The target is a polymerase beta nucleotidyltransferase domain-containing protein from Pseudomonadaceae.

Target sequence: MAAAIASWASTQPLIRKVYLFGSRVRGTHMPSSDLDVAVEVCTLQGDSGAFTTWTGEAHRLKALIVGVVPVNIDLEWYGGEADTPRIHAGLQESSIVCVGSETGGNRVVA

Starting minibinder sequence: SEKEKLKKQLEVLAEIIGKESVEYMVDKFKNADEVIDFFDKNIENAKKAGNYYVADSFTELRKLFKEAVKKIKQ

Predicted structure:
């Protein structure tokens, strides 16, 4: 699952970083559980911040990730600890960093 | 409370932007008028940039939110 998500993310210039987290990472999931995915996004020119970019693109990104893995995906925006403290806490509890590059697990940026 | 009302009004957007994005908006905006202003500004900016898909996305969010404001106004 992680490799497939990372490969998908590498096709999306807007995506800066990707995390898997939640019950599937902790191993407490049911077979039917969603895969929890958090993304950091770049701020597009003219947007006031990354949240603005996410808000305008969320529907498209959610549609594009469908079928990348054989489970339903719960795609969430991560804006850092200050802006998204609940996602941050979930990532701190347990997460896998999936960078959107061929380097596998390293940061995509730069 | 006023924040609880705003949260209920914003929850209709969670399917599109996610639950954490809803919580972010509850924390950042004082009331429904500020949320509508955010959508209006971004509709206009997207149209000026020729990003009509993005403008339509914000328009739909604004529509859903305004409907929720009418229903949860007590």
């Amino acid at each position: 699952m992680a490799a497939a998500i990372a490969s998908w993310a590498s096709t999306q210039p807007l995506i800066r970083k990707v995390y898997l987290f939640g019950s599937r990472v902790r191993g407490t999931h049911m077979p039917s559980s969603d895969l929890d995915v958090a993304v950091e996004v770049c701020t597009l020119q003219g947007d006031s911040g990354a949240f603005t970019t996410w808000t305008g693109e969320a529907h498209r990104l959610k549609a594009l990730i469908v079928g990348v893995v054989p489970v339903n995906i719960d795609l969430e925006w991560y804006g850092g600890e200050a802006d998204t403290p609940r996602i941050h806490a979930g990532l701190q509890e347990s997460s896998i960093v999936c960078v959107g590059s061929e380097t596998g697990g390293n940061r995509v940026v730069a | 409370s006023e924040k609880e009302k705003l949260k209920k009004q914003l929850e209709v957007l969670a399917e599109i932007i996610g639950k954490e994005s809803v919580e972010y908006m509850v924390d950042k905006f004082k009331n429904a008028d500020e949320v509508i202003d955010f959508f209006d500004k971004n509709i206009e900016n997207a149209k000026k940039a020729g990003n009509y898909y993005v403008a339509d996305s914000f328009t739909e969010l604004r529509k859903l939110f305004k409907e929720a404001v009418k229903k949860i106004k007590q």

All structures and outcomes here are computed, with a prediction rather than an assay deciding each verdict.

Does Lys28→Arg/Val54→Glu/Leu61→Val leave the starting binder's predicted binding intact? Lys28 has no steady contact, Val54 grazes target Gly56 and Glu57, and Leu61 grazes target Thr55.

Yes, predicted binding is essentially untouched, so the starting sequence remains the working design. Glu54 rests on target Gly56 but sits near the target's acidic Asp47 and Glu57, where repulsion may cancel the added packing.

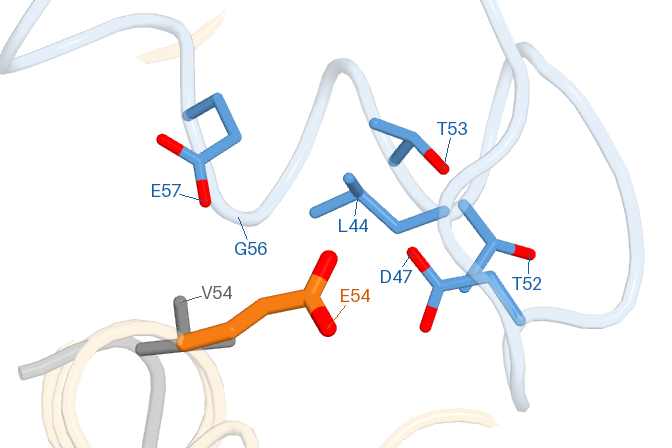
Val54→Glu, with the old side chain gray, the new one orange, and target residues including Asp47, Gly56 and Glu57 blue. Throughout, dashed lines are the polar contacts of just the one model drawn; the description keeps to bonds found in a majority of the models.

Does Ile17→Ala/Lys19→Arg/Phe38→Tyr/Leu61→Pro hurt or help? Ile17 and Lys19 make backbone hydrogen bonds to target Trp54 and Glu76, respectively. Phe38 lies against target Phe51, and Ile17 against target Thr55, which Leu61 grazes.

It hurts predicted binding badly, and the mutant cannot be placed reliably on the target. Proline may disrupt the binder's fourth helix, though its effect is not isolated.

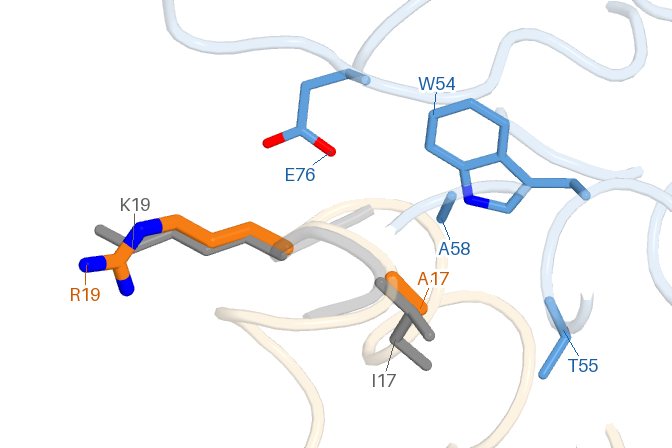
Ile17→Ala/Lys19→Arg with target Trp54, Thr55, Ala58 and Glu76.

Does Ser21→Ala/Glu23→Arg/Tyr24→Phe/Phe58→Leu make the binder stick better? Ser21 hydrogen-bonds to target Trp54, Glu23 forms a salt bridge with target Arg86, Tyr24 meets target Phe51, Trp77 and Asp83, and Phe58 covers target Thr55 and Gly56.

No, predicted binding stays roughly where it was. Ala21 loses the hydrogen bond and Arg23 faces a like charge, but Phe24 and Leu58 keep their predecessors' partners. New contacts from binder Ile17 and Asn42 may offset the losses.

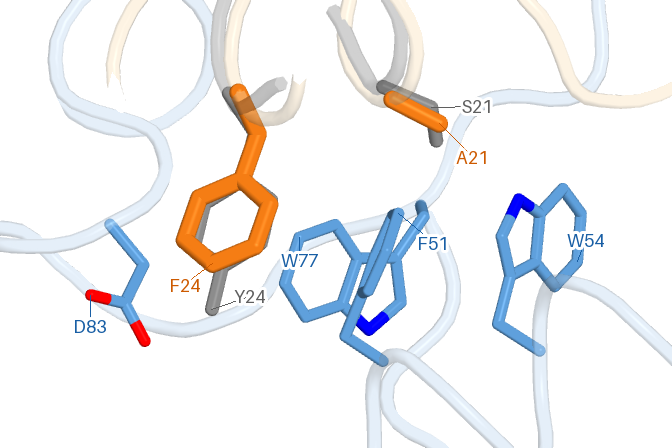
Tyr24→Phe/Ser21→Ala with target Phe51, Trp54, Trp77 and Asp83.

Is binding better after Glu20→Arg/Glu23→Gln/Tyr24→Phe, or not? Glu20 lies against target Thr84, Arg86 and Ile87 and hydrogen-bonds to that arginine's backbone. Glu23 pairs with the same arginine, while Tyr24 meets target Phe51, Trp77 and Asp83.

It is predicted to be far worse. Arg20 loses target Thr84 and Arg86, and Gln23 cannot form the salt bridge. Phe24 keeps its contacts, so removing both acids near target Arg86 is the likelier cause.

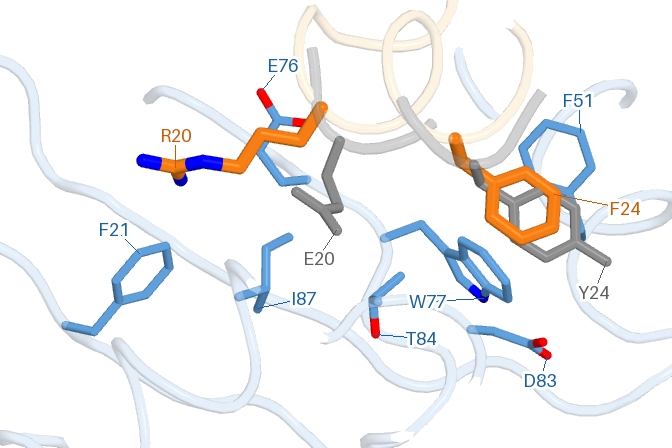
Glu20→Arg/Tyr24→Phe with target Phe21, Phe51, Glu76, Trp77 and Ile87.

Can the Asn51→Arg mutant out-bind the working design? Asn51 sits in a binder loop with no steady target contact.

Yes, it is predicted to, and it becomes the working design. Arg51 forms a salt bridge with target Asp47, apparently supplying the reach and positive charge that asparagine lacks.

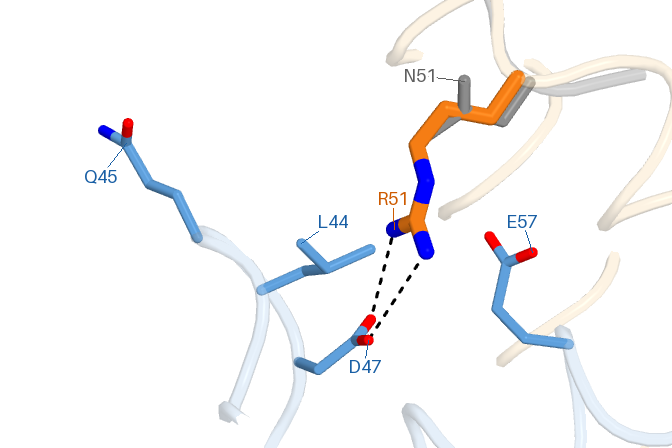
Asn51→Arg with target Leu44, Gln45, Asp47 and Glu57.

Should Glu15→Pro/Tyr24→His/Phe38→Trp/Val54→Ser be considered a gain-of-binding mutant? Glu15 grazes target Lys62, and Val54 grazes target Gly56 and Glu57. Both aromatics touch target Phe51, with Tyr24 also meeting target Trp77 and Asp83.

Yes, it gains predicted binding, and all four mutations carry forward. His24 adds a hydrogen bond to the target's Asp83 backbone, Trp38 spreads over target Phe51, Thr52 and Thr55, and Ser54 hydrogen-bonds to target Glu57. Pro15 and Ile16 make backbone hydrogen bonds to target Lys62. Broader packing and extra polar pairing may both contribute.

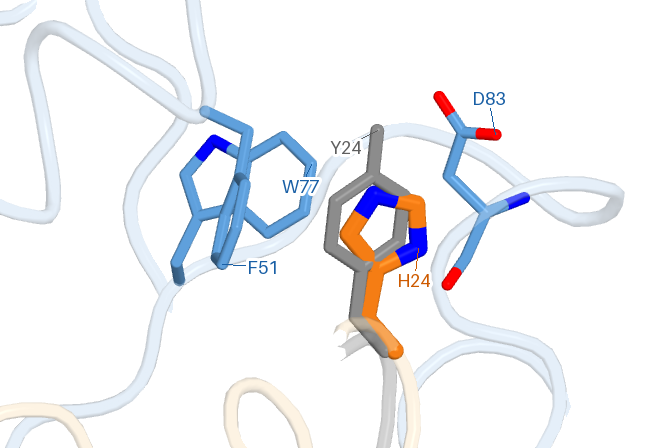
Tyr24→His with target Phe51, Trp77 and Asp83.

Does Trp38→Ile/Tyr53→Trp/Phe58→His leave binding intact? Trp38 covers target Phe51, Thr52 and Thr55, Tyr53 hydrogen-bonds to the target's Arg60 backbone, and Phe58 rests on target Thr52, Thr55 and Gly56.

No, it impairs predicted binding. His58 keeps its neighbors, but Trp53 loses the hydrogen bond and Ile38 seems too short to reach the target. The backbone bonds to target Lys62 also disappear, so the cost may be shared.

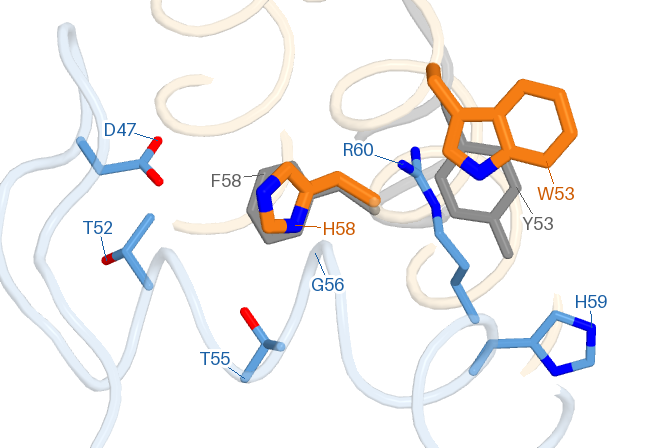
Phe58→His/Tyr53→Trp with target Thr52, Thr55, Gly56 and Arg60.

Does His24→Tyr/Phe39→Leu/Ala55→Tyr/Thr59→Ala help or hurt? His24 hydrogen-bonds to the target's Asp83 backbone, Phe39 grazes target Thr55, and the other two have no steady contact.

It hurts predicted binding. Tyr24 keeps the packing but loses the hydrogen bond, while the other new residues make no steady contact. That loss may matter, along with the loss of both backbone bonds to target Lys62.

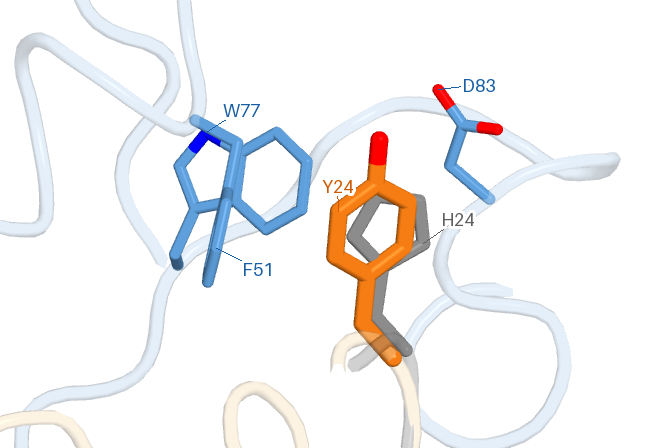
His24→Tyr with target Phe51, Trp77 and Asp83.

Does Tyr52→Pro/Tyr53→Ser/Ser57→Gly make the binder stick better? Tyr52 has no steady contact, while Tyr53 and Ser57 touch target Arg60 and Gly56, respectively, and hydrogen-bond to their backbones.

Yes, predicted binding improves, and this becomes the working design. Ser53 hydrogen-bonds to target Glu57, both Ser53 and Gly57 make backbone bonds to target His59, and Ser54 adds one to target Glu57. Pro52 makes no steady contact. Smaller side chains plausibly let the fourth helix settle closer to the target.

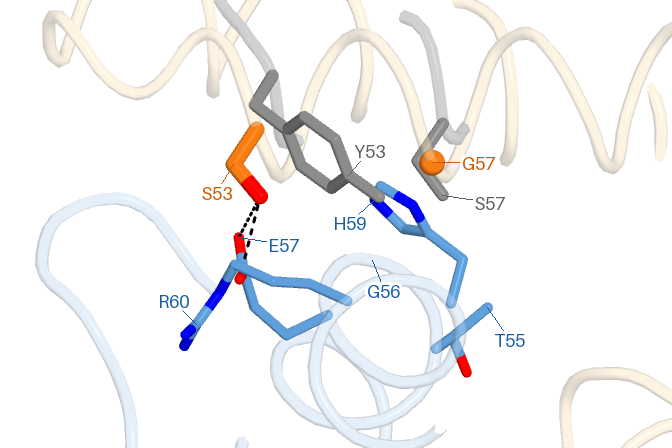
Tyr53→Ser/Ser57→Gly with target Gly56, Glu57, His59 and Arg60.

Is binding better after Ile16→Leu/Met25→Arg/Glu60→Arg, or not? Ile16 touches target His59 and makes a backbone bond to target Lys62, Met25 lies against target Phe51, and Glu60 grazes target His59.

Predicted binding is much worse. Both arginines find packing, but Leu16 keeps only glancing contacts, the bonds to target Lys62 vanish, and binder Glu20 loses its bond to target Glu76. The altered branching at position 16 may fit poorly, as may a charge beside target Phe51.

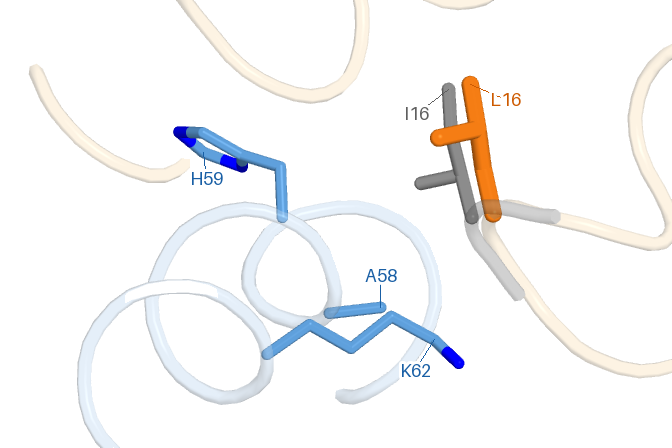
Ile16→Leu with target Ala58, His59 and Lys62.

Can the Glu67→Ala mutant out-bind the working design? Glu67, in the binder's fourth helix, has no steady target contact.

No, the prediction is a tie, and Glu67 stays. Alanine makes no steady contact either, so this position probably lies too far from the interface to matter.

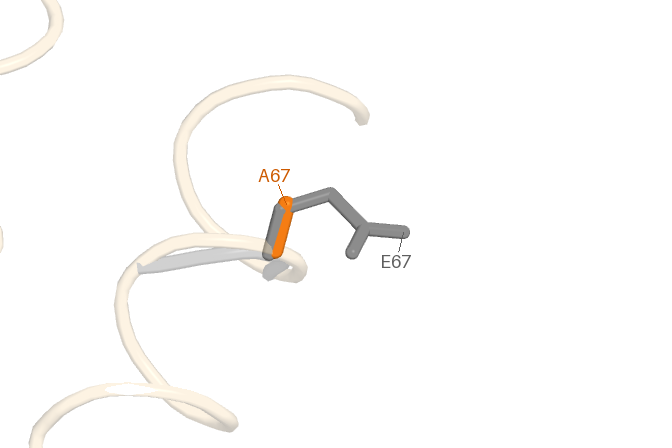
Glu67→Ala, with no target residue near enough to draw.

Should Trp38→Thr/Gly57→Ser/Phe58→Asn count as a gain-of-binding mutant? Trp38 and Phe58 together cover target Phe51, Thr52, Thr55 and Gly56, and Gly57 makes a backbone bond to target His59.

No, it loses predicted binding. Thr38 falls out of contact, Ser57 bonds to target Gly56 instead of His59, and Asn58 keeps only target Thr55, hydrogen-bonding to it. These polar contacts apparently cannot replace two broad aromatic surfaces.

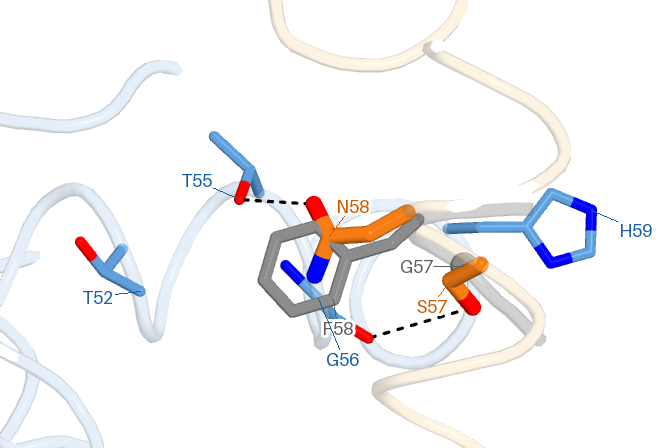
Phe58→Asn/Gly57→Ser with target Thr52, Thr55, Gly56 and His59.

Does Ile17→Thr/Glu23→Ile/Arg51→Phe/Phe58→Asn leave binding intact? Ile17 and Phe58 both rest on target Thr55, Glu23 grazes target Arg86, and Arg51 engages target Leu44, Gln45 and Asp47.

No, it severely impairs predicted binding, and the binder shifts. Ile23 touches target Arg86, but Phe51 has no steady contact, and Thr17 and Asn58 make hydrogen bonds without the old packing. Losing both the salt bridge to target Asp47 and nonpolar coverage is a plausible cause.

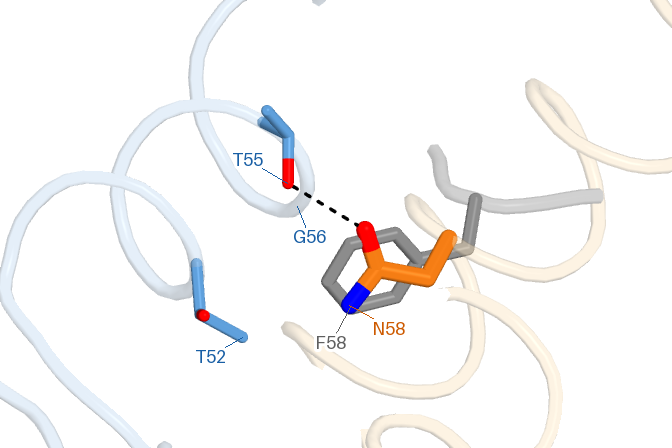
Phe58→Asn with target Thr52, Thr55 and Gly56.

Does Phe39→Leu alone hurt or help? Phe39, in the binder's third helix, grazes target Thr55.

Neither, by prediction, and Phe39 stays. Leu39 has no steady contact, so that light touch seems dispensable. This suggests that the earlier decline with His24→Tyr/Phe39→Leu/Ala55→Tyr/Thr59→Ala owes more to the other mutations.

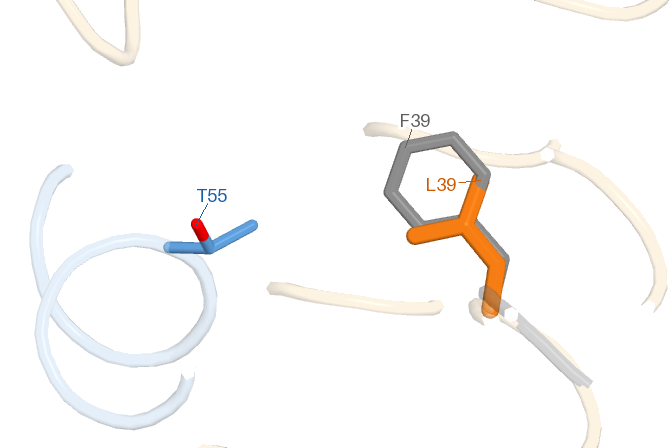
Phe39→Leu with target Thr55.

Does Ile17→Asp/Gly18→Asp/Trp38→Asn make the binder stick better? Ile17 engages target Trp54 and Thr55, Gly18 grazes target Lys62 and Glu76 from a loop, and Trp38 covers target Phe51, Thr52 and Thr55.

No, predicted binding becomes far worse. Asp17 only brushes target Pro85 and Arg86, while Asp18 and Asn38 have no steady contact. Stripping away two hydrophobic side chains probably unseats the binder, and the loop may also need glycine's flexibility.

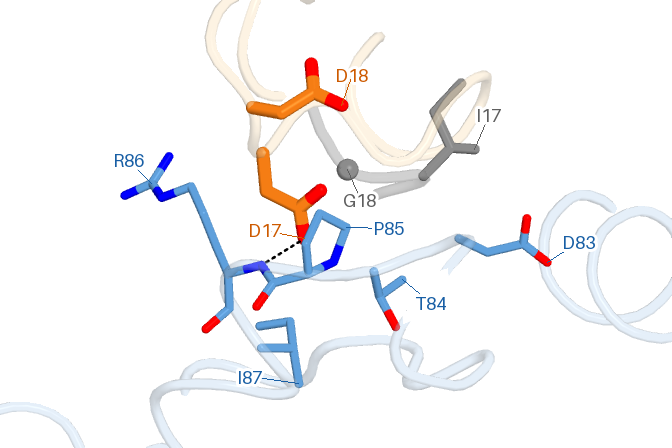
Ile17→Asp/Gly18→Asp near target Pro85 and Arg86, with the old binder laid onto the new pose.

Is binding better after Ile16→Trp/Ser54→Tyr/Gly57→Ala, or not? Ile16 engages target His59 and Lys62, Ser54 hydrogen-bonds to target Glu57, and Gly57 makes a backbone bond to target His59.

It is predicted to be worse. Tyr54 packs widely and hydrogen-bonds to target Asp47, but binder Arg51 loses its salt bridge there. Trp16 touches target His59 and Ala57 touches target Gly56, both without the old backbone bonds. Added bulk seems to displace better interactions.

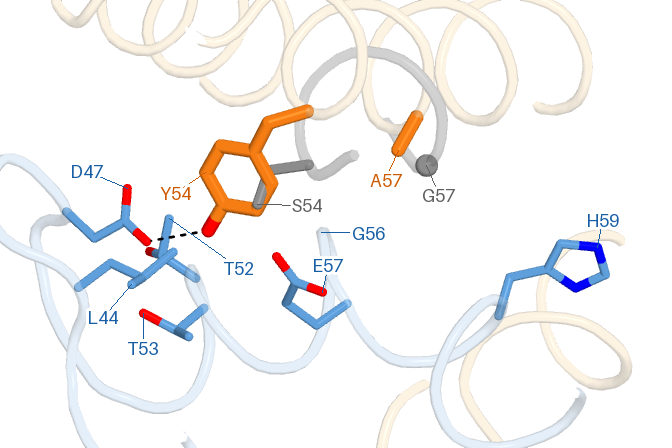
Ser54→Tyr/Gly57→Ala with target Leu44, Asp47, Gly56, Glu57 and His59.

Can the Ser21→Gln mutant out-bind the working design? Ser21, in the binder's second helix, touches target Phe51 and hydrogen-bonds to target Trp54.

No, it is predicted to fall far short. Gln21 bonds to the target's Trp77 backbone instead, while binder His24 loses that residue and binder Glu20 loses its hold on target Glu76 and Ile87. The longer side chain probably crowds a tight site and pries its neighbors away.

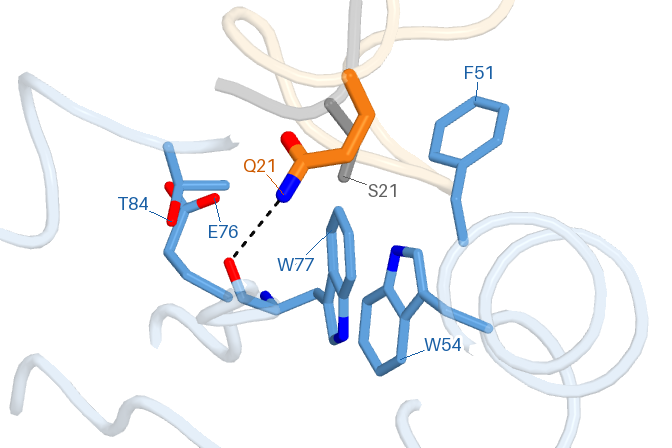
Ser21→Gln with target Phe51, Trp54, Glu76 and Trp77.

Should Ala49→Arg be considered a gain-of-binding mutant? Ala49, in the binder's third helix, grazes target Gln45.

No, the predicted effect is neutral, and Ala49 stays. Arg49 lies against target Gln45 and Gly46, and binder Asn45 gains a hydrogen bond to target Asp47. The contacts do not explain why no benefit follows.

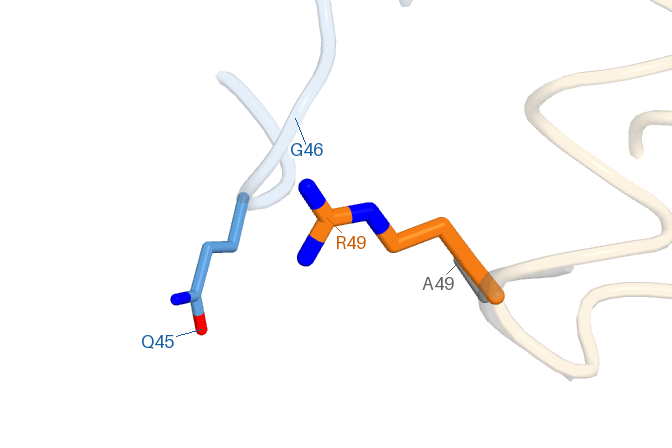
Ala49→Arg with target Gln45 and Gly46.

Does Lys19→Asn/Ser21→Ile/Met25→Val/Asp56→His leave binding intact? Lys19 makes a backbone bond to target Glu76, Ser21 hydrogen-bonds to target Trp54, Met25 touches target Phe51, and Asp56 grazes target His59.

No, it impairs predicted binding. Ile21 lies against target Phe51, Trp54 and Trp77, and the other new residues make no steady contact. Binder Glu20 and His24 lose the same contacts as with Gln21, again suggesting crowding, though the other mutations may contribute.

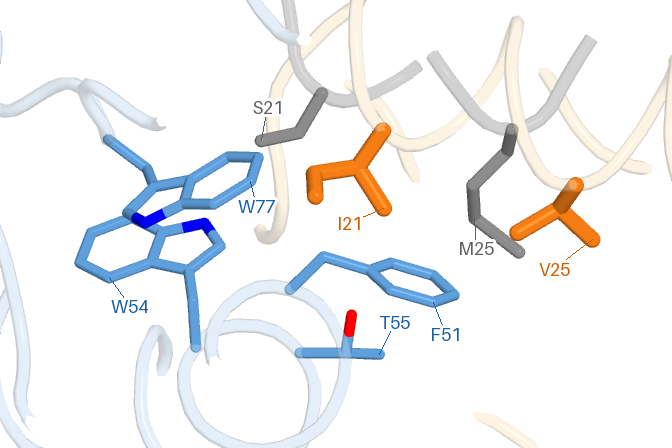
Ser21→Ile/Met25→Val with target Phe51, Trp54, Thr55 and Trp77.

The best design overall carries Glu15→Pro/Tyr24→His/Phe38→Trp/Asn51→Arg/Tyr52→Pro/Tyr53→Ser/Val54→Ser/Ser57→Gly. It is predicted to bind far better than the start, with a confidently modelled interface.

Final sequence: SEKEKLKKQLEVLAPIIGKESVEHMVDKFKNADEVIDWFDKNIENAKKAGRPSSADGFTELRKLFKEAVKKIKQ

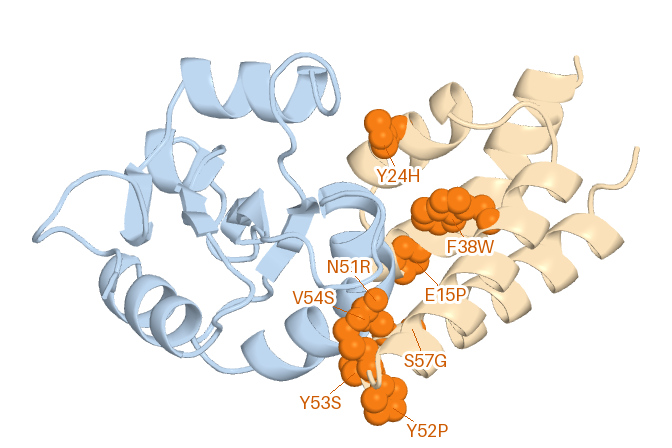
The final complex, with the target pale blue, the binder pale orange, and side chains that differ from the start as orange spheres.

Against this target, the predictions favor hydrophobic coverage of the helical surface formed by its Phe51, Thr52, Thr55 and Gly56, supplied by binder Ile17, Met25, Trp38 and Phe58. Leucine at position 58 may also serve. Nearby, they favor a small residue at binder position 21, an acidic Glu20 against target Thr84, Arg86 and Ile87, and a His24 ring that both packs and hydrogen-bonds to the target's Asp83 backbone.

They also favor a long, positive side chain at binder position 51 to pair with target Asp47, the only gain traced to a single mutation. Small residues at binder positions 53, 54 and 57 suit hydrogen bonding with target Glu57 and His59, while binder Pro15, Ile16, Ile17 and Lys19 supply backbone bonds to target Lys62, Trp54 and Glu76.

The predictions disfavor enlarging binder position 21. Judging less certainly from combined mutations, they also disfavor reversing the charge at position 20, shrinking position 38, making the hydrophobic contacts polar, adding bulk at 54 and 57, and putting proline in the middle of the fourth helix. A new contact is expected to offer little when it displaces those already in place.